# Substitutions in a minibinder against 5-formyltetrahydrofolate cyclo-ligase

The binder covers a mostly helical surface near the N terminus of 5-formyltetrahydrofolate cyclo-ligase from an unclassified Paludibacter, where hydrophobic side chains lie among basic ones. All structures and effects on binding described here are computed, not measured.

Target sequence: MREEIKRLKFLLSSAEKNAQAEAVFRKIEEFPEFRNAKTVLLYWSMPDELPTHDFIKKWSPEKTILLPVVKGDHMTVRVFTSEEDLQKGKWSTLEPTSLHGPQIADLVIVPGVAFDYNKQRLGRGGGYYDRYLKHKHIPKWGIGFNFQLYESIPSASFDIHMDKIITPDRTLE

Starting minibinder, 79 residues: NIYAEYIERNYDRLAANLNEIFKQGLIKMRDALRDGDEALGEWVVDILGDERRAGRSSPLEDEIYDFLKRAYRATFIDQ

This is the structural model for those sequences.
Amino acid sequence: MREEIKRLKFLLSSAEKNAQAEAVFRKIEEFPEFRNAKTVLLYWSMPDELPTHDFIKKWSPEKTILLPVVKGDHMTVRVFTSEEDLQKGKWSTLEPTSLHGPQIADLVIVPGVAFDYNKQRLGRGGGYYDRYLKHKHIPKWGIGFNFQLYESIPSASFDIHMDKIITPDRTLE
Amino acid sequence: NIYAEYIERNYDRLAANLNEIFKQGLIKMRDALRDGDEALGEWVVDILGDERRAGRSSPLEDEIYDFLKRAYRATFIDQ
């Protein structure tokens, strides 16, 4: 599963990846939960993930966009300010939570290796999202390419469920 | 970038008799080199390297891999 998905991702052209991302985010923009969210936890897409960069830049003037930061075995969050700040590596400076309070997302949008019809998520194996989200009652949306959605995937009782899964062709609620 | 221009001008000749993964590798590496996108270039080297290590590459595809790896390193690593 993981190996085949790696090859399928690589076979997508840039145009196909962007077209699938546009279809997914057009759907997301229509949901009240997104429109009403003030603070959204997203991810800054790697080349093998559903692209997020344009979507983040589009909405960061109107919403607080949080991105994950891995520190050891923990995942924390930081506020997205600009792509330039990310490229410079100046993203290590987070505002202290004591000055502004904790950054609490209204909506979480996450990547995955695979998702299934029972809204299970298979991650990359680090368990960072599972641990970060485990006791948080925030809407959790999984997004990906069409081929990342399966009828069933292996899961354990400690794996988090998604509240929605959104691919270009499917929305599982 | 001279490697990106070479790939673009010679794509049909370079891609002849390559499987689809290696054809995408050429396209993606050209884009990475042209746009200064190191992460994209690293992904190409990783995926094509995996194909080679798994024995899923022809001798011609191995030559393409070596060329693309050299172009990647010359642009992003060895400068």

Binder helices 2 and 3 form the starting interface. I21, Q24, K28, W43, V44, I47 and L48 pack on target F10, and K28 also hydrogen-bonds to the backbone of target F10 and L12. Binder A39, L40 and W43 contact P47 in a target loop. Each design is compared with the parent sequence, the best one up to that point.

## E20→S + W43→S + V44→Y

Our model suggests that E20→S + W43→S + V44→Y severely hinders recognition of the target. No reliable pose emerges. In the parent, E20 grazes target L11, W43 packs on K9, F10, P47 and D48, and V44 packs on F10. Losing the indole or crowding F10 with tyrosine could each be responsible.

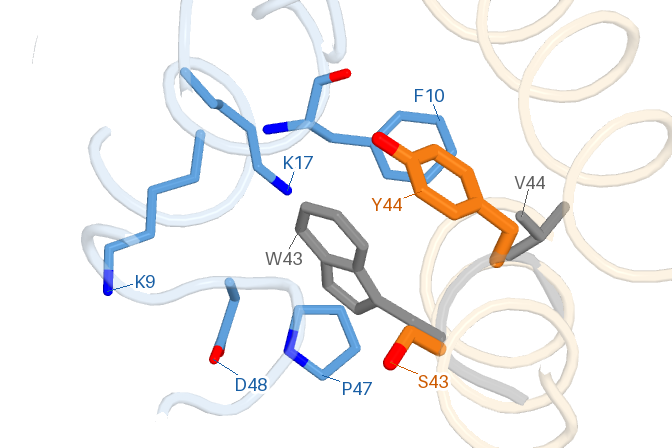
W43→S and V44→Y are overlaid on the parent pose near target K9, F10, P47 and D48, with old side chains gray, new ones orange and target residues blue. Here and below, any dashes link polar atoms that lie close in one sampled model; only those that persist from model to model count as bonds in the text.

## L40→I

The predicted effect of L40→I is favorable for binding. Both side chains pack on target P47 from helix 3, so the contacts do not explain the gain. This design becomes the parent.

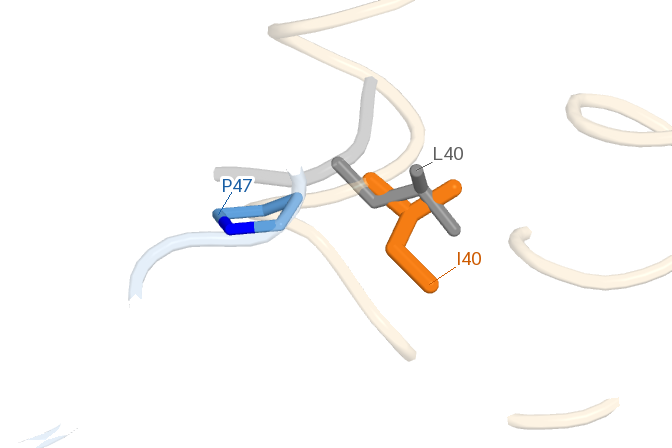
L40→I is shown with target P47.

## I47→F

The binder with I47→F is a stronger predicted hit than the parent sequence. Isoleucine contacts only target F10, whereas phenylalanine also reaches K6 and R7. The ring probably suits both its aromatic neighbor and the aliphatic stems of these basic residues. F47 is retained.

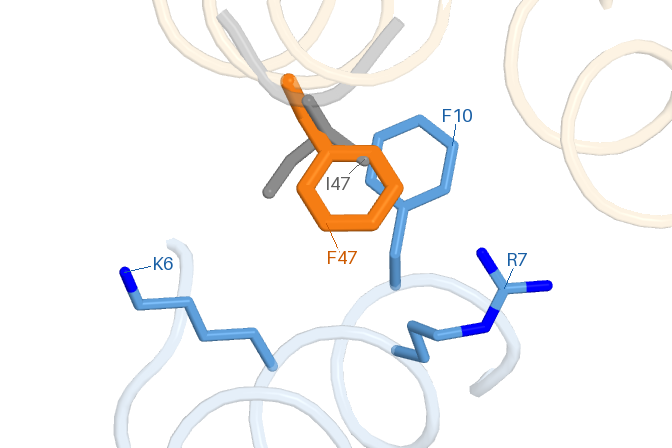
I47→F is shown with target K6, R7 and F10.

## R13→E + I40→E + W43→Y

Modelling suggests that R13→E + I40→E + W43→Y enhances recognition. Position 13, in helix 1, has no persistent target contact before or after. Position 40 trades packing on target P47 for a salt bridge with K17, and Y43 keeps the contacts with F10, P47 and D48 but not K9.

Elsewhere, binder E42 pairs with target K88, binder K28 sits near the like charge of target K17, and binder I21 and E51 lose contact with target R7. All three substitutions carry forward, with none credited individually.

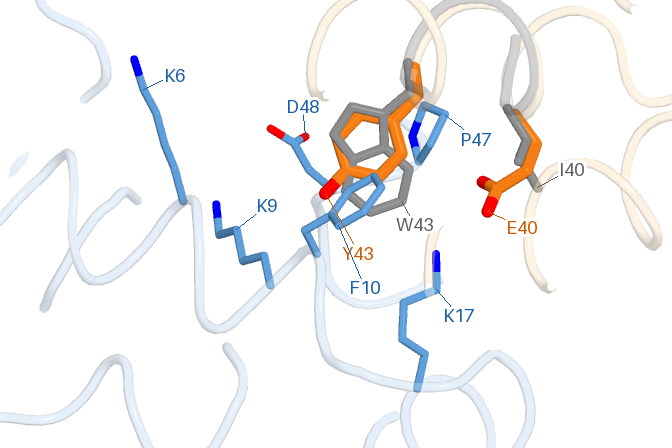
W43→Y and I40→E are shown with target F10, K17, P47 and D48.

## Y43→F

Y43→F is predicted to be strongly unfavorable for binding. The ring still packs on target F10, P47 and D48. Binder A39 gains packing on P47 and E51 pairs with R7, while Q24 loses L11. Tyrosine and the earlier tryptophan both carry a polar group, which may suit the neighborhood of D48, but no hydrogen bond is seen to support this. Y43 stays.

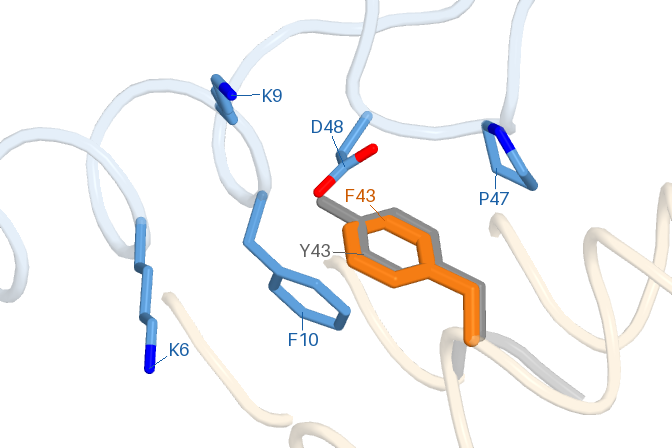
Y43→F is shown with target F10, P47 and D48.

## E40→S

The binder with E40→S is predicted to be a hit comparable to the parent. Serine gives up the salt bridge with target K17 and only brushes P47, so that ion pair appears dispensable. The parent keeps E40.

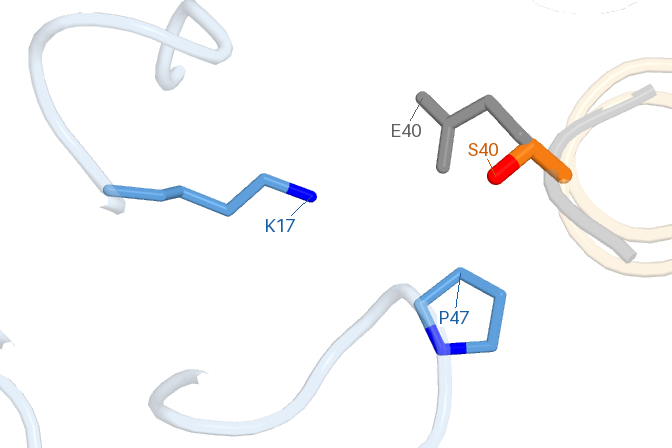
E40→S is shown with target K17 and P47.

## Y43→P

Our model suggests that Y43→P greatly hinders recognition. The complex has no dependable pose. Proline removes the ring that spans target F10, P47 and D48 and, lacking a backbone NH, probably distorts helix 3.

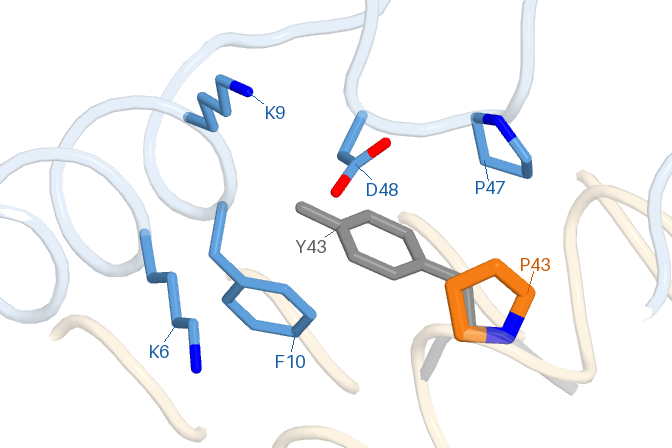
Y43→P is overlaid on the parent pose near target F10, P47 and D48.

## I21→K + E40→L + L48→P

The computed effect of I21→K + E40→L + L48→P is highly unfavorable for binding. No pose is well defined. Lysine replaces a hydrophobic contact with target F10 and L11 on an already basic surface, and proline puts a helix breaker where L48 packs on F10. Either seems a likelier cause than losing the K17 salt bridge, since the starting design accommodates L40.

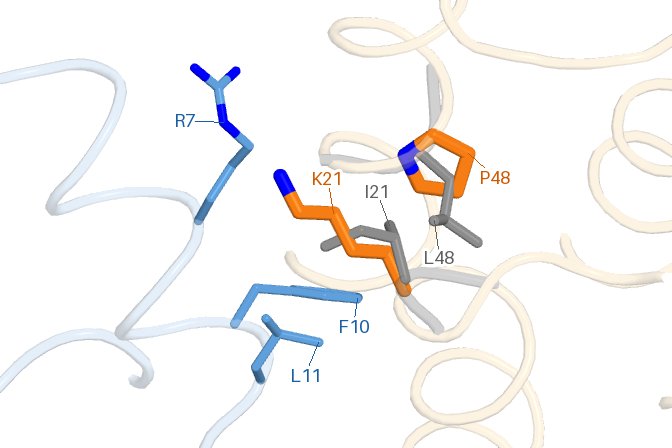
I21→K and L48→P are overlaid on the parent pose near target R7, F10 and L11.

## K28→F

The binder with K28→F is a much weaker predicted hit than the parent. Its placement on the target is unresolved. Lysine, in helix 2, packs on target F10 and hydrogen-bonds to the backbone of F10 and L12. Phenylalanine cannot donate these bonds, which plausibly outweighs relieving the repulsion from target K17.

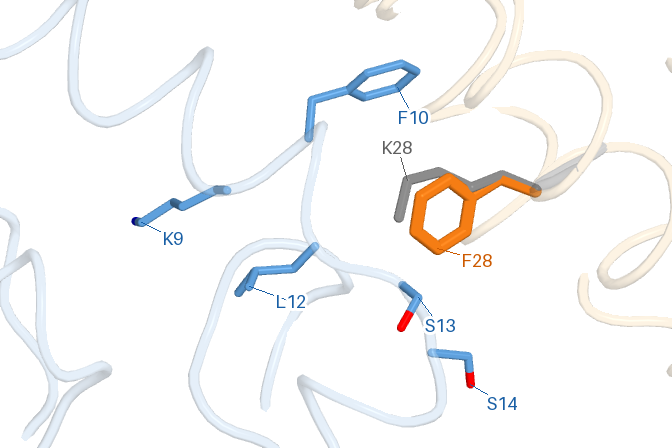
K28→F is overlaid on the parent pose near target F10, L12 and S13.

## K28→Q

The model indicates that K28→Q markedly hinders recognition. Glutamine only skims target F10, L12 and K17, without the backbone hydrogen bonds. Binder E40 loses K17 and V44 loses F10, although E51 pairs with R7. A shorter, neutral donor apparently cannot replace the lysine ammonium group at the end of the target helix.

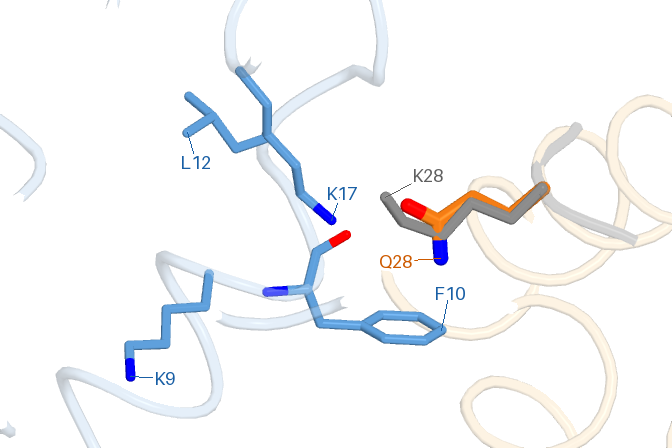
K28→Q is shown with target F10, L12 and K17.

## A39→L + F47→H

A39→L + F47→H has a strongly unfavorable predicted effect on binding. The pose shifts, and neither new residue holds a target contact. A39 only grazes target P47 in the parent, whereas F47 covers K6, R7 and F10. The smaller, more polar histidine is therefore a plausible cause, though L39 may contribute.

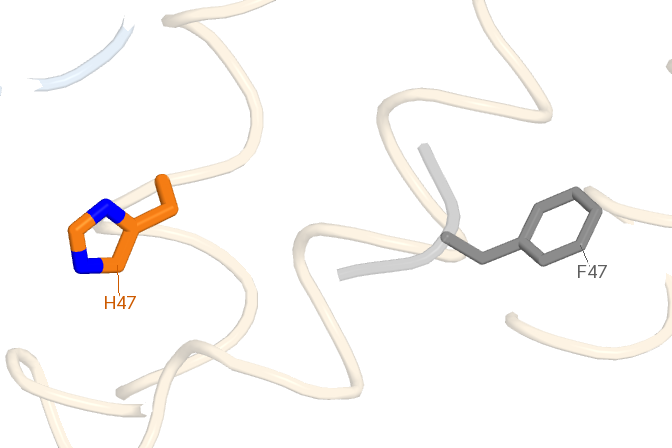
F47→H is shown with the old binder laid onto the new pose and no target residue near enough to draw.

## E40→I + F47→W

The binder with E40→I + F47→W is predicted to be a far weaker hit than the parent. No credible pose is obtained. I40 gives up the target K17 salt bridge but is accommodated in earlier parents, so the likelier explanation is that tryptophan is too bulky against target K6, R7 and F10.

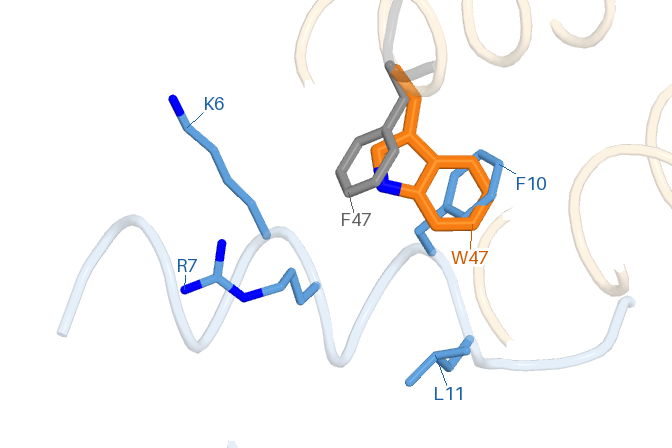
F47→W is overlaid on the parent pose near target K6, R7, F10 and L11.

## Y43→E

Our model suggests that Y43→E severely hinders recognition. The pose becomes uncertain. Glutamate removes aromatic packing on target F10 and P47 and could repel D48, so polarity without a ring seems insufficient here.

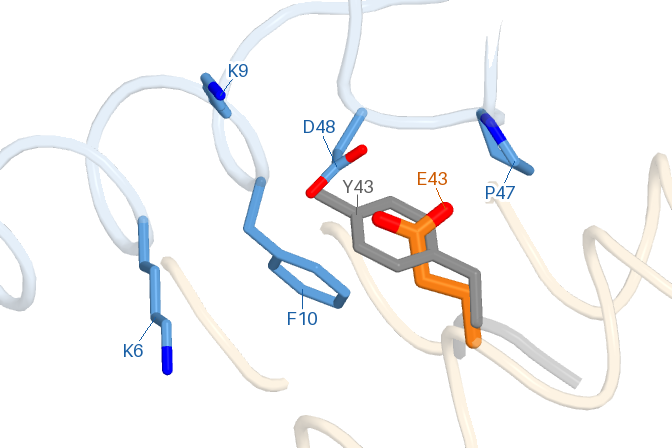
Y43→E is shown with target F10, P47 and D48.

## G25→A + E42→R

The modelled effect of G25→A + E42→R is favorable for binding. G25 scarcely reaches target F10, whereas alanine packs on it and may also stabilize helix 2. R42 loses the salt bridge with target K88 and forms no lasting contact, and binder L48 no longer packs on F10. The added methyl group is a plausible source of the gain, but it is not tested alone. Both substitutions enter the parent.

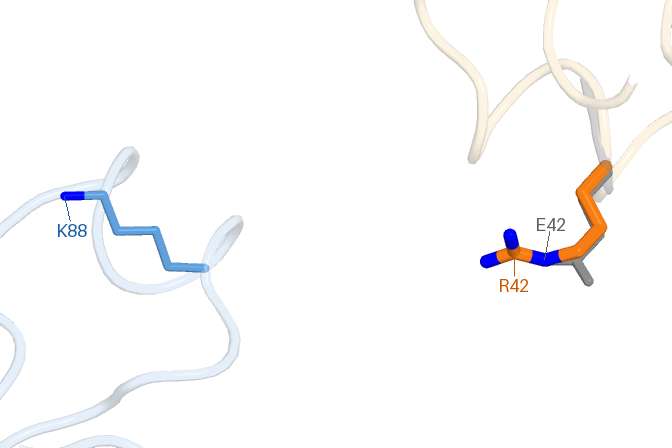
E42→R is shown with target K88.

## I21→L + K28→R + F47→M

The binder with I21→L + K28→R + F47→M is a much weaker predicted hit than the parent. Position 21 keeps target R7 and F10 but loses L11. R28 still packs on F10 and bonds to its backbone, but not to that of L12. M47 retains the partners of F47. Binder Q24 also loses its hydrogen bond to the L11 backbone, and E40 its salt bridge with K17. These conservative changes may together loosen the hold on the target backbone.

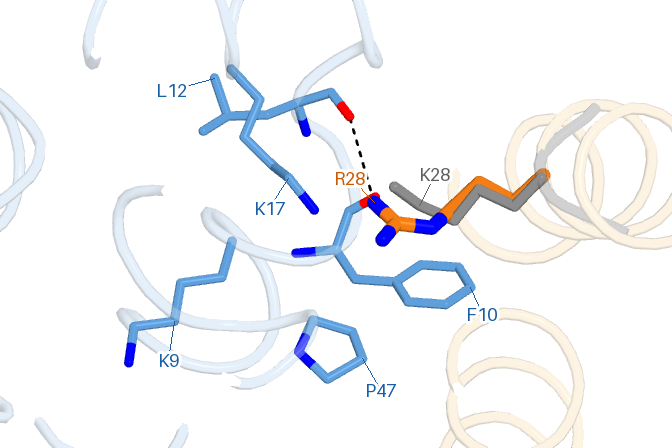
K28→R is shown with target F10, L12 and K17.

## I21→L + A25→M + K28→R

Modelling suggests that I21→L + A25→M + K28→R greatly hinders recognition. No reliable pose remains. All three positions pack on target F10 in the parent, and methionine may overfill the space that alanine occupies, although the shares of L21 and R28 cannot be separated.

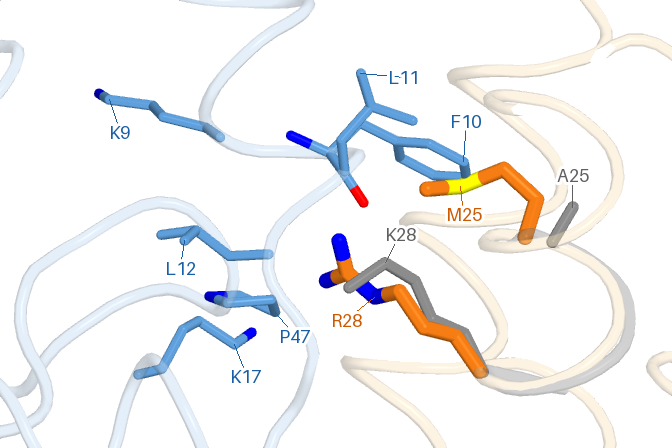
K28→R and A25→M are overlaid on the parent pose near target F10, L11 and L12.

## K28→E + F47→Q

K28→E + F47→Q is computed to be highly unfavorable for binding. The binder finds no convincing pose. Glutamate might attract target K17 but cannot donate hydrogen bonds to the F10 and L12 backbone, and glutamine removes the ring that packs on K6, R7 and F10.

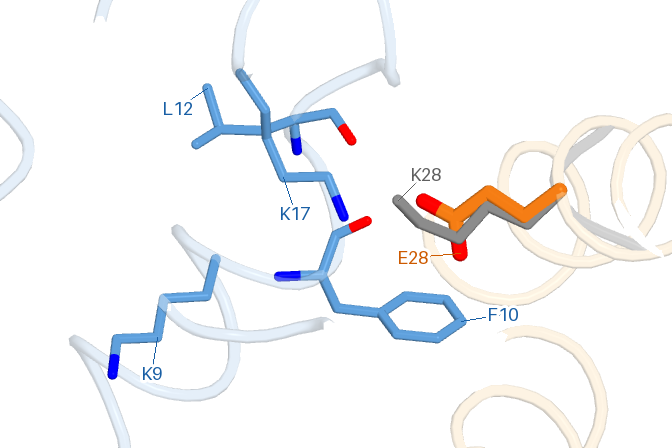
K28→E is overlaid on the parent pose near target F10, L12 and K17.

## Q24→K + Y43→F

The binder with Q24→K + Y43→F is a far weaker predicted hit than the parent. K24 preserves packing on target F10 and L11 and the hydrogen bond to the L11 backbone, and F43 keeps F10, P47 and D48. The contacts do not explain the loss, but Y43→F alone is similarly costly in an earlier parent, so K24 need not be responsible.

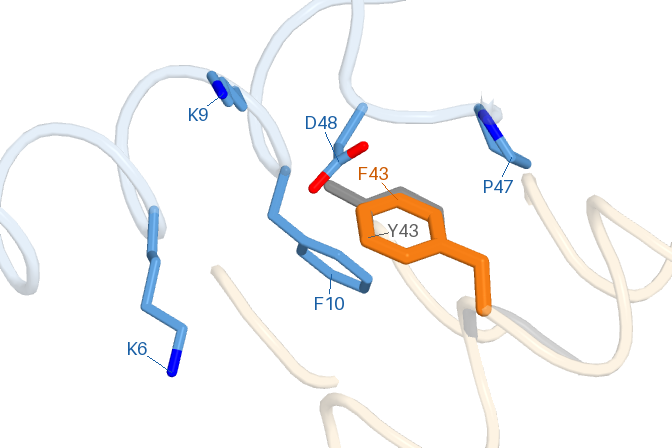
Y43→F is shown with target F10, P47 and D48.

## What the target favors

The best design carries R13→E + G25→A + L40→E + E42→R + W43→Y + I47→F. Its predicted binding is far better than that of the starting design, and its interface is modelled with confidence.

Final sequence: NIYAEYIERNYDELAANLNEIFKQALIKMRDALRDGDEAEGRYVVDFLGDERRAGRSSPLEDEIYDFLKRAYRATFIDQ

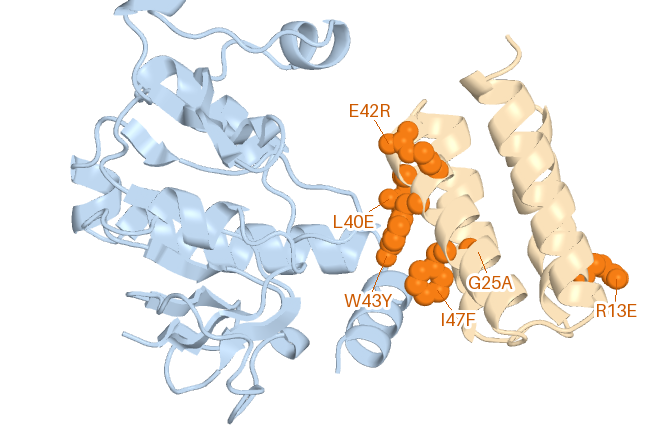
The final complex is shown with the target pale blue, the binder pale orange and side chains that differ from the start as orange spheres.

The predictions favor a binder that surrounds target F10. On helix 2, this means hydrophobic I21 against target R7, F10 and L11, Q24 bonding to the L11 backbone, and a small alanine at 25. Lysine is preferred at 28, where it bonds to the F10 and L12 backbone despite nearby K17. On helix 3, V44 packs on F10, tyrosine at 43 spans F10, P47 and D48, and phenylalanine at 47 covers K6, R7 and F10. Position 40 is more permissive, and the salt bridges to target K17 and K88 appear optional.

The predictions argue against replacing K28, placing phenylalanine or a nonaromatic residue at 43, and introducing proline into helix 3. Changes to I21, V44 or F47 and a bulky residue at 25 also warrant caution, although that evidence comes only from combined substitutions.